# Substitutions in an Antibody Fv Against a Cyclophilin TM1367-like Domain

The target is the cyclophilin TM1367-like domain-containing protein from a candidate division WOR-3 bacterium.

Target sequence: MEFLEPKRIKVNIGGVIFRGTLNDTKTATEIYRILPIQSRGEVWGQEIYFYIPVKLENEAPVTEVKLGDIAYWPEGHALCVFLGLTPLSPNTSKLIPAAPVTVVGKVEAKLGDFLKIKQFTVRIEKDLTAQK

Starting antibody Fv, heavy chain (HC) and light chain (LC), each numbered sequentially from 1: VH: QVQLQQSDAELVKPGASVKISCKASGYTFTSSSMHWAKQKPEQGLEWIGYIIPIYDYTKYNEKFKGKATLTADKSSSTAYMQLNSLTSEDSAVYFCKRWLSGHWGQGTTLTVSS VL: DIQMTQSPASLSVSVGETVTITCRASENINGFLAWYQQKQGKSPQLLVYAADELEDGVPSRFSGSGSGTQYSLKINSLQSEDFGSYYCQHHTLQGHTFGGGTRLEIK

The two are predicted to dock like this:
Amino acid sequence: MEFLEPKRIKVNIGGVIFRGTLNDTKTATEIYRILPIQSRGEVWGQEIYFYIPVKLENEAPVTEVKLGDIAYWPEGHALCVFLGLTPLSPNTSKLIPAAPVTVVGKVEAKLGDFLKIKQFTVRIEKDLTAQK
Amino acid sequence: QVQLQQSDAELVKPGASVKISCKASGYTFTSSSMHWAKQKPEQGLEWIGYIIPIYDYTKYNEKFKGKATLTADKSSSTAYMQLNSLTSEDSAVYFCKRWLSGHWGQGTTLTVSS
Amino acid sequence: DIQMTQSPASLSVSVGETVTITCRASENINGFLAWYQQKQGKSPQLLVYAADELEDGVPSRFSGSGSGTQYSLKINSLQSEDFGSYYCQHHTLQGHTFGGGTRLEIK
């Protein structure tokens, strides 16, 4: 059985850099293929969401996500990055998106990282530095 | 073939309440939020609020808090809007719609008349 | 709630002209803005979302633009079927208020 190489990514939110990977969903594969993406983000609690130029189905919808997850929200035409509590979340161990989403990846994040962000322009791109 | 089928027109007296329904078909009802809008004759659209059926979460335009109550029945894929304490200002066409889709209900005309 | 100020309220133009309708948000909505067309007696139809993304099947003579608090819908080479009412709406998770509308009439 062959191991797939990780789809390494870098997410820059207002100058704060988060490194991570996209997963092996069809959704994540399509997103990775069209990187880089730059868009202005909007916040919902400590979630940041931003427009992406894809129209895909909700491949594997979930109603709960984890800190650092990146998810695709089809109706919003957006990626979502979860850096802490959303308005629906009961605690930091149970993050609830605004609608069912498909998790497409994750970044390394710690509680409190959201507070470092002063503006919400988002750039997500392939992380070629991790290959060196 | 997404369809949003709204309940029939209503003629009611001032002070009464009415409950308008919006039955969804052709998609998974809990996969999206359901929005409601008001349009008075020859006037613009007003956003009333939305419900996220899977969570029973509602968000209202402040103007409609206390006037409108949004609910959903997941087993029948039906969203509801109740309007209370009706006055002539509530006479309008009311639409349900999905978020950012071309799929709107056909509208329900409410007439409040003494 | 975020307020949407749409202008003009009405506009009389001839077929073949180019029109621009504007919408201003009371707060930065970061491009989360939609445009709708409504024919009399019909439900609204989505034209544009995310400020500048055309809905499938919408003619290319329609275009959206803008950022921050200022947004526009442009109709190039107006056709007879384009007359009707137009509305902007922000679509952030904070709310979904509509602009006041623009009635586009034949001159």

Every structure and binding effect described here is a computed prediction; nothing was measured.

1. Is binding better after HC Ser31Asn and LC Tyr49Asn, or not? The starting design is the first reference. In it, HC Ser31, in the first heavy-chain loop, only grazes target Pro100, while LC Tyr49, in the framework, packs against target His77. Not better: binding is predicted to be worse, and the reference stays. Neither asparagine is placed reliably in the model, so the contacts say little; losing the aromatic ring beside His77 may contribute.

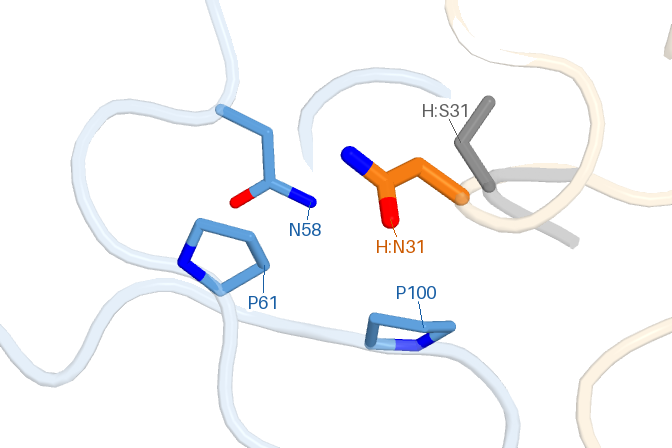
Close-up of HC Ser31Asn with target Asn58, Pro61 and Pro100; the old side chain is gray, the new one orange and the target's residues blue. The close-ups each come from a single predicted structure, whose polar contacts are dashed; a bond that most other predictions lack is treated as absent in the text.

2. How does binding shift, if at all, with the HC Ser33Ala and LC Asn30Tyr variant? The backbone of HC Ser33 hydrogen-bonds to target Glu75. LC Asn30, in the first light-chain loop, hydrogen-bonds to target Glu42 and to the backbone of target Gly41. It shifts sharply downward, by prediction, and the reference stays. The model cannot settle where either new residue sits. Tyrosine is much bulkier than asparagine and may not fit the same polar spot, but the two substitutions are not separated.

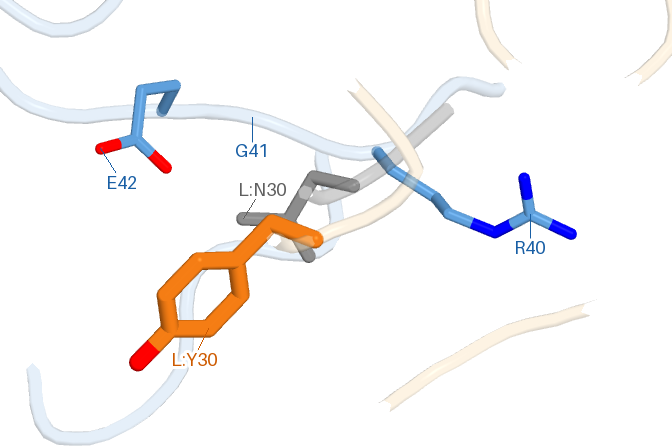
Close-up of LC Asn30Tyr with target Arg40, Gly41 and Glu42.

3. Does binding survive HC Leu100Thr intact? Leu100, in the third heavy-chain loop, packs on target His77. Yes, and it is predicted to improve, so Thr100 enters the reference. The new side chain makes only light contact with target Glu75 and His77. That doesn't explain the gain by itself, though a small polar residue may simply suit these polar neighbors better than a greasy one.

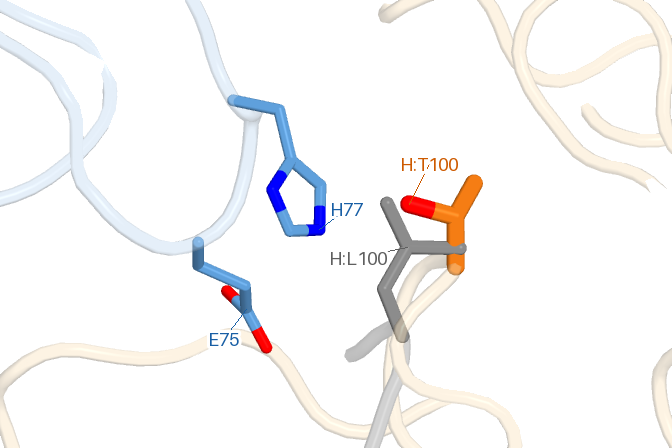
Close-up of HC Leu100Thr with target Glu75 and His77.

4. Is binding better after HC Tyr55Leu and LC Asp56Leu, or not? HC Tyr55, in the second heavy-chain loop, packs on target Thr63, Leu88, Ile96 and Ala98, and its side chain hydrogen-bonds to the backbone of target Pro97. LC Asp56 forms a salt bridge with target Lys55. Not better: it is predicted to be far worse, and the reference stays. Neither leucine has a dependable position in the model. Leucine can supply neither the tyrosine's hydrogen bond nor the aspartate's charge, but the trial can't say which loss matters more.

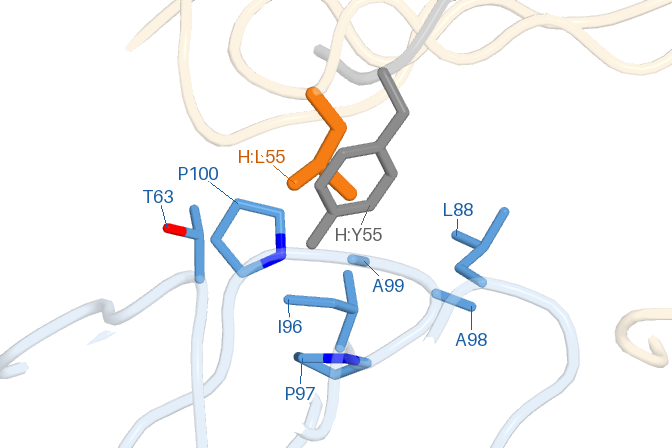
Close-up of HC Tyr55Leu with target Thr63, Leu88, Ile96, Pro97, Ala98, Ala99 and Pro100.

5. How does binding shift, if at all, with the LC Glu53Met variant? Glu53, in the second light-chain loop, packs on target Tyr51 and hydrogen-bonds to it. It shifts upward, by prediction, and Met53 is carried forward. Surprisingly, the methionine holds no lasting contact with the target. Nearby, LC Phe32 now packs on Tyr51, while LC Asn30 stops packing on target Gly41. These contacts don't account for the gain.

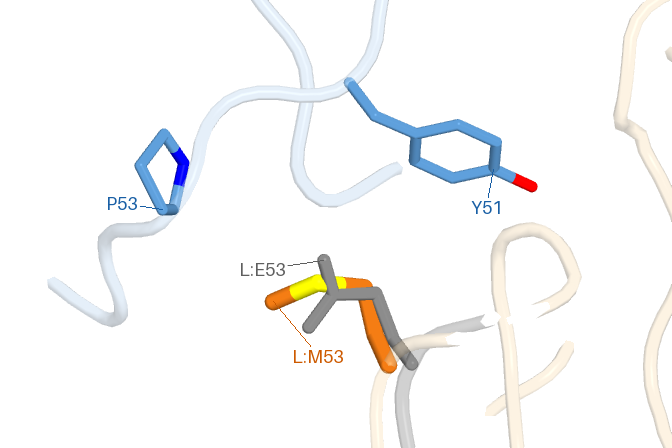
Close-up of LC Glu53Met with target Tyr51 and Pro53.

6. Does binding survive HC Ser33His and LC Asn30Glu intact? In the reference, HC Ser33 lightly touches target Glu75, and LC Asn30 packs on target Arg40. No, it is predicted to weaken, and the reference stays. Yet His33 gains a backbone hydrogen bond to Glu75 and a side-chain one to the backbone of target Ala98, and Glu30 still packs on Arg40. LC Phe32 loses its packing on Gly41. The added bonds don't explain the loss; a negative charge near target Glu42 may be one cost.

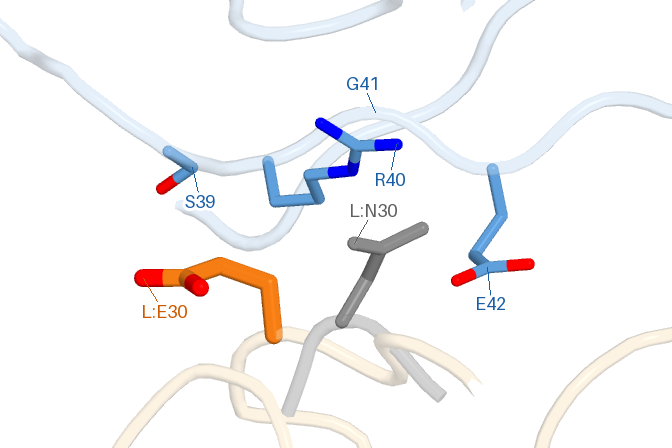
Close-up of LC Asn30Glu with target Ser39, Arg40, Gly41 and Glu42.

7. Is binding better after HC Ser101Lys and LC Gly31Asp, or not? HC Ser101 lightly touches target Glu75, and LC Gly31 lightly touches target Tyr51. Not better; it is predicted to be about the same, and the reference stays. Lys101 brushes Glu75 and His77, and Asp31 brushes Arg40 and Tyr51, while LC Glu55 loses its salt bridge with Lys55. The new charges lie near possible partners, but neither makes a firm contact here.

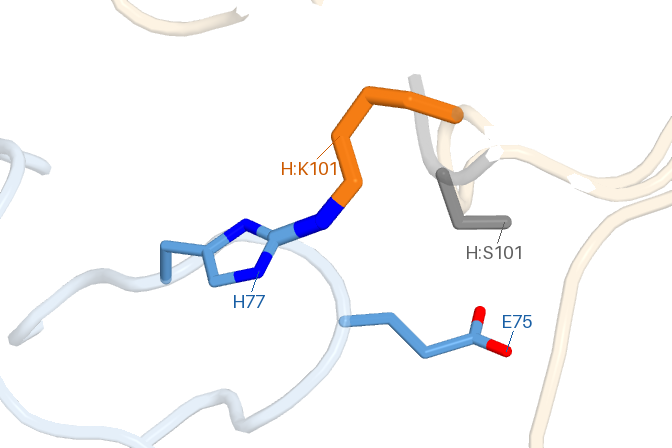
Close-up of HC Ser101Lys with target Glu75 and His77.

8. How does binding shift, if at all, with the HC Trp99Gln variant? Trp99, in the third heavy-chain loop, packs on target Trp73 and Glu75. It shifts downward, by prediction, and the reference stays. Gln99 still packs on both residues, and HC Tyr55 gains a side-chain hydrogen bond to the backbone of target Thr63 but gives up its packing on Ala98. Glutamine lacks the broad aromatic surface of tryptophan, which probably makes its packing poorer.

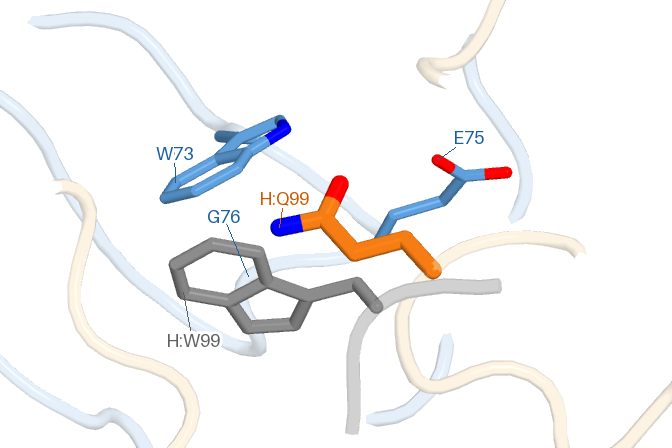
Close-up of HC Trp99Gln with target Trp73, Glu75 and Gly76.

9. Does binding survive HC Ser31Asp and LC Gly31Asp intact? HC Ser31 lightly touches target Ala99 and Pro100; LC Gly31 lightly touches target Tyr51. Yes, and it is predicted to improve, so both aspartates join the reference. HC Asp31 now hydrogen-bonds to target Asn58, and LC Asp31 packs on target Arg40 and forms a salt bridge with it. HC Thr100 also gains a side-chain hydrogen bond to the backbone of Glu75. Opposite charges at Arg40 may help, but the two substitutions share the credit.

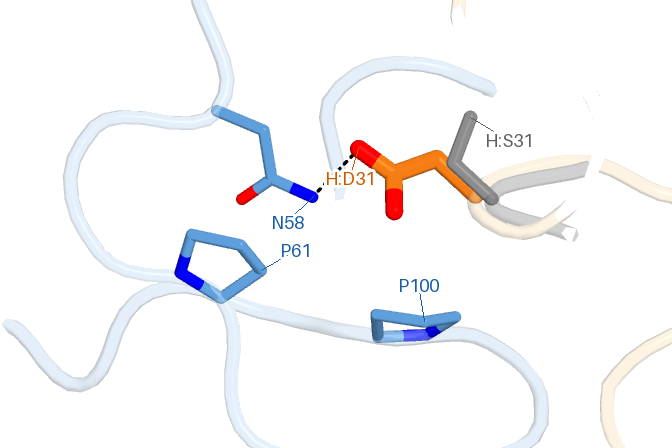
Close-up of HC Ser31Asp with target Asn58, Pro61 and Pro100.

10. Is binding better after HC Ser101Lys and LC Gly95Ser, or not? HC Ser101 lightly touches target His77, and LC Gly95, in the third light-chain loop, has no stable target contact. Better, yes, by prediction, and both substitutions are carried forward. Lys101 now packs on His77, while Ser95 still has no stable contact. LC Asn30 gains a hydrogen bond to Arg40, as LC Asp31 loses its salt bridge there. The longer lysine side chain may explain the added packing, but the trial doesn't isolate its effect.

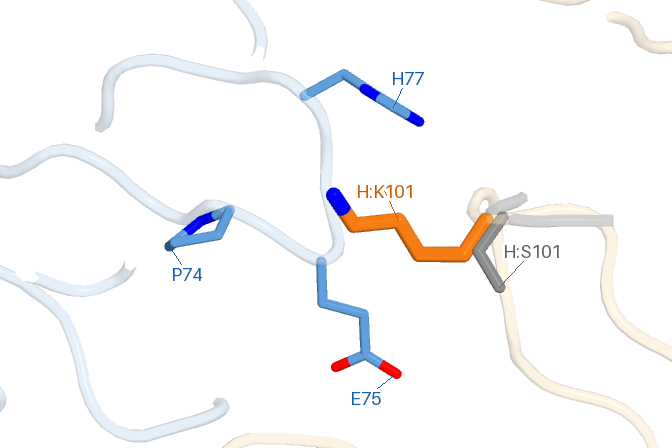
Close-up of HC Ser101Lys with target Pro74, Glu75 and His77.

11. How does binding shift, if at all, with the HC Ser33Tyr and LC Ile29Asn variant? HC Ser33 hydrogen-bonds to target Glu75 through both backbone and side chain; LC Ile29 lightly touches target Glu42. It shifts far downward, by prediction, and the reference stays. Tyr33 packs on Trp73, Ala98 and Ala99, and its side chain hydrogen-bonds to the backbone of Ala98. But HC Asp31, Trp99 and Lys101 lose packing on Asn58, Gly76 and His77 respectively. Tyrosine's bulk may disturb its neighbors; Asn29, whose light contact is unchanged, could also contribute.

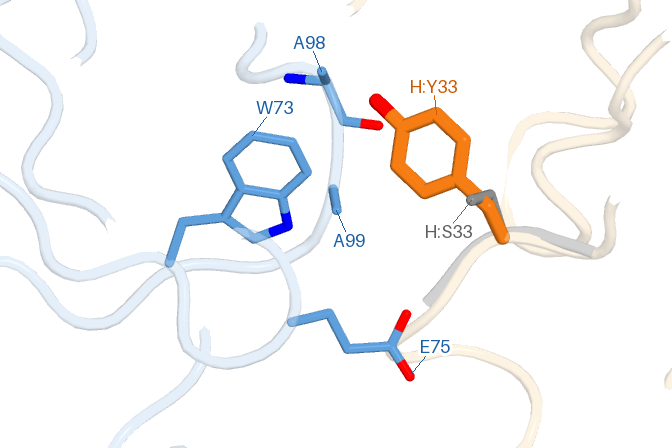
Close-up of HC Ser33Tyr with target Trp73, Glu75, Ala98 and Ala99.

12. Does binding survive LC Gln94Gly intact? Gln94, in the third light-chain loop, packs on target Trp44. No, it is predicted to weaken, and the reference stays. Gly94 has no stable target contact, and LC Asn30 loses its hydrogen bonds to Arg40 and Glu42. Glycine has no side chain to cover the tryptophan, which likely accounts for part of the loss.

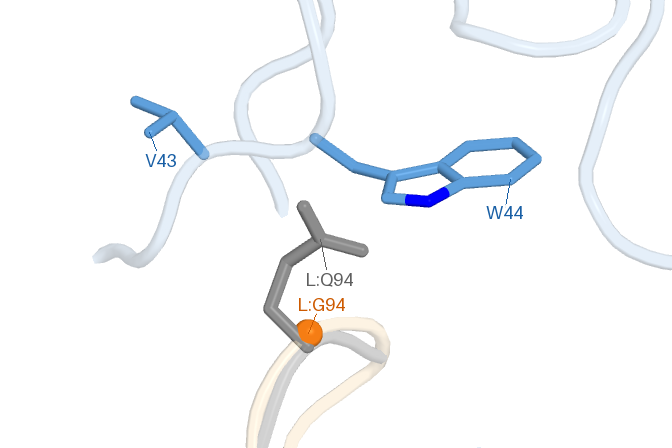
Close-up of LC Gln94Gly with target Val43 and Trp44.

13. Is binding better after HC Tyr57His and HC Trp99Phe, or not? Tyr57, in the second heavy-chain loop, packs on target Leu88; Trp99 packs on Trp73, Glu75 and Gly76. Not better; it is predicted to be about the same, and the reference stays. His57 and Phe99 keep all those packing contacts. Both exchanges put one aromatic ring in place of another, which may be why little changes.

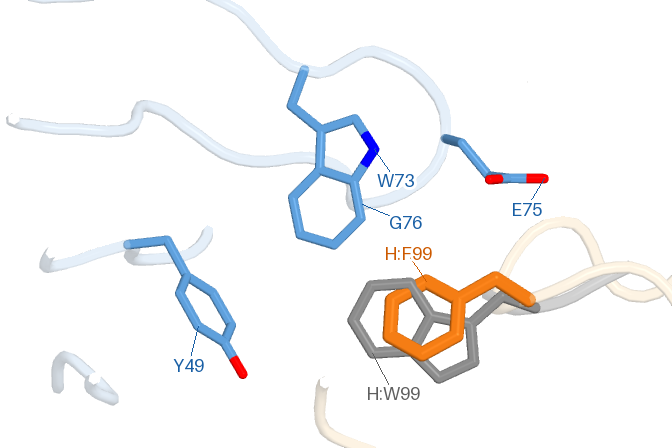
Close-up of HC Trp99Phe with target Tyr49, Trp73, Glu75 and Gly76.

14. How does binding shift, if at all, with the HC Ser32Gly and LC Phe32Asp variant? HC Ser32 packs on target Glu75. LC Phe32 packs on target Gly41, Glu42, Tyr49 and Tyr51. It shifts far downward, by prediction, and the reference stays. Gly32 retains only light contacts, and Asp32 lies close to Glu42, which carries the same charge. Two new salt bridges, HC Arg98 to Glu75 and LC Asp31 to Arg40, don't rescue it. Swapping an aromatic surface for a repelling charge is a likely cause, though Gly32 may contribute.

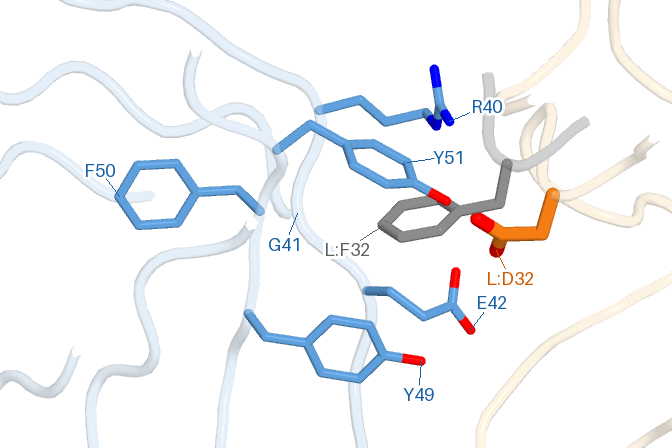
Close-up of LC Phe32Asp with target Arg40, Gly41, Glu42, Tyr49, Phe50 and Tyr51.

15. Does binding survive HC Asp31Arg and LC Leu93Met intact? HC Asp31 packs on target Asn58 and hydrogen-bonds to it. LC Leu93 packs on target Trp44, Tyr49, Trp73 and Ala98, with a backbone hydrogen bond to Tyr49. No, it is predicted to weaken, and the reference stays. Arg31 packs on Pro61 instead, while Met93 keeps every contact. Losing the Asn58 hydrogen bond may matter, but Met93 isn't cleared.

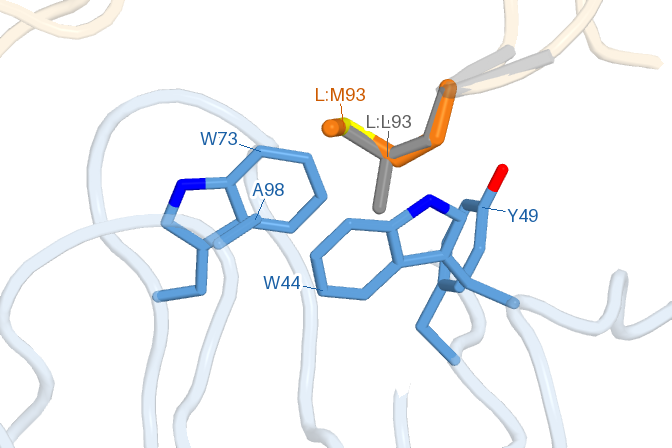
Close-up of LC Leu93Met with target Trp44, Tyr49, Trp73 and Ala98.

16. Is binding better after LC Phe32Met and LC Leu93Ile, or not? Phe32 and Leu93 make the same contacts as before. Not better: it is predicted to be far worse, and the reference stays. Met32 loses only Gly41, and Ile93 keeps all its contacts. Farther off, HC Asp31 loses Asn58 altogether. These changes look small beside the predicted drop; the missing aromatic ring at LC 32 is one possible reason.

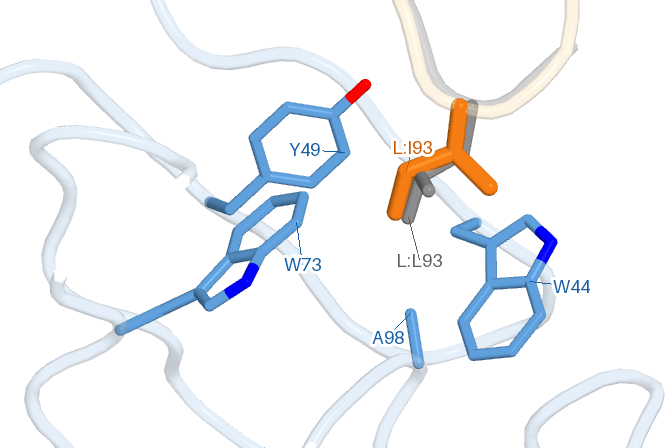
Close-up of LC Leu93Ile with target Trp44, Tyr49, Trp73 and Ala98.

17. How does binding shift, if at all, with the HC Tyr57Arg variant? Tyr57 packs on target Leu88. By prediction it doesn't shift appreciably, and the reference stays. Arg57 still packs on Leu88, though LC Asn30 loses its hydrogen bond to Arg40. The contact with Leu88 apparently doesn't require an aromatic ring.

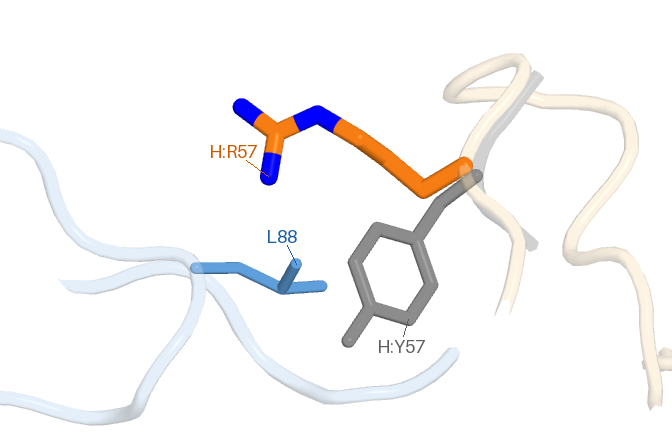
Close-up of HC Tyr57Arg with target Leu88.

The best design is therefore the reference from trial 10, predicted to bind far better than the start. It carries HC Ser31Asp, Leu100Thr and Ser101Lys, and LC Gly31Asp, Glu53Met and Gly95Ser.

Final design, HC then LC: VH: QVQLQQSDAELVKPGASVKISCKASGYTFTDSSMHWAKQKPEQGLEWIGYIIPIYDYTKYNEKFKGKATLTADKSSSTAYMQLNSLTSEDSAVYFCKRWTKGHWGQGTTLTVSS VL: DIQMTQSPASLSVSVGETVTITCRASENINDFLAWYQQKQGKSPQLLVYAADMLEDGVPSRFSGSGSGTQYSLKINSLQSEDFGSYYCQHHTLQSHTFGGGTRLEIK

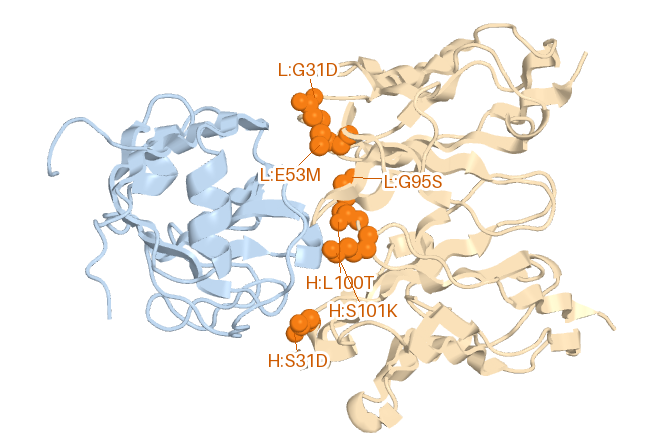
The whole final complex, with the target pale blue, the binder pale orange and the side chains that differ from the start as orange spheres.

What does this target want from a binder? On the heavy chain, the predictions favor a large aromatic residue at 99 against Trp73 and Glu75: glutamine there is worse, while phenylalanine, tried alongside another substitution, is about even. They favor threonine over leucine at 100. Aspartate at 31 and lysine at 101 belong to improving pairs, so their separate shares are unknown. Serine at 33 looks best kept, since alanine, histidine and tyrosine all appear in losing pairs. Tyr55 is central to the modelled contacts, but its only trial is also a pair. Position 57 is tolerant.

On the light chain, the predictions favor phenylalanine at 32, packed among Gly41, Glu42, Tyr49 and Tyr51; aspartate and methionine both fall in far worse pairs. Glutamine at 94 is preferred to glycine, and methionine at 53 to glutamate. Asparagine at 30 looks preferable to tyrosine or glutamate, again from pairs only. Aspartate at 31 can face Arg40, and acidic residues at 55 and 56 can pair with Lys55. Leu93 makes many contacts, but its replacements are never tested alone. Above all, the predictions advise against placing negative charge beside Glu42, or trading away aromatic surface for small or polar side chains where the target offers rings of its own.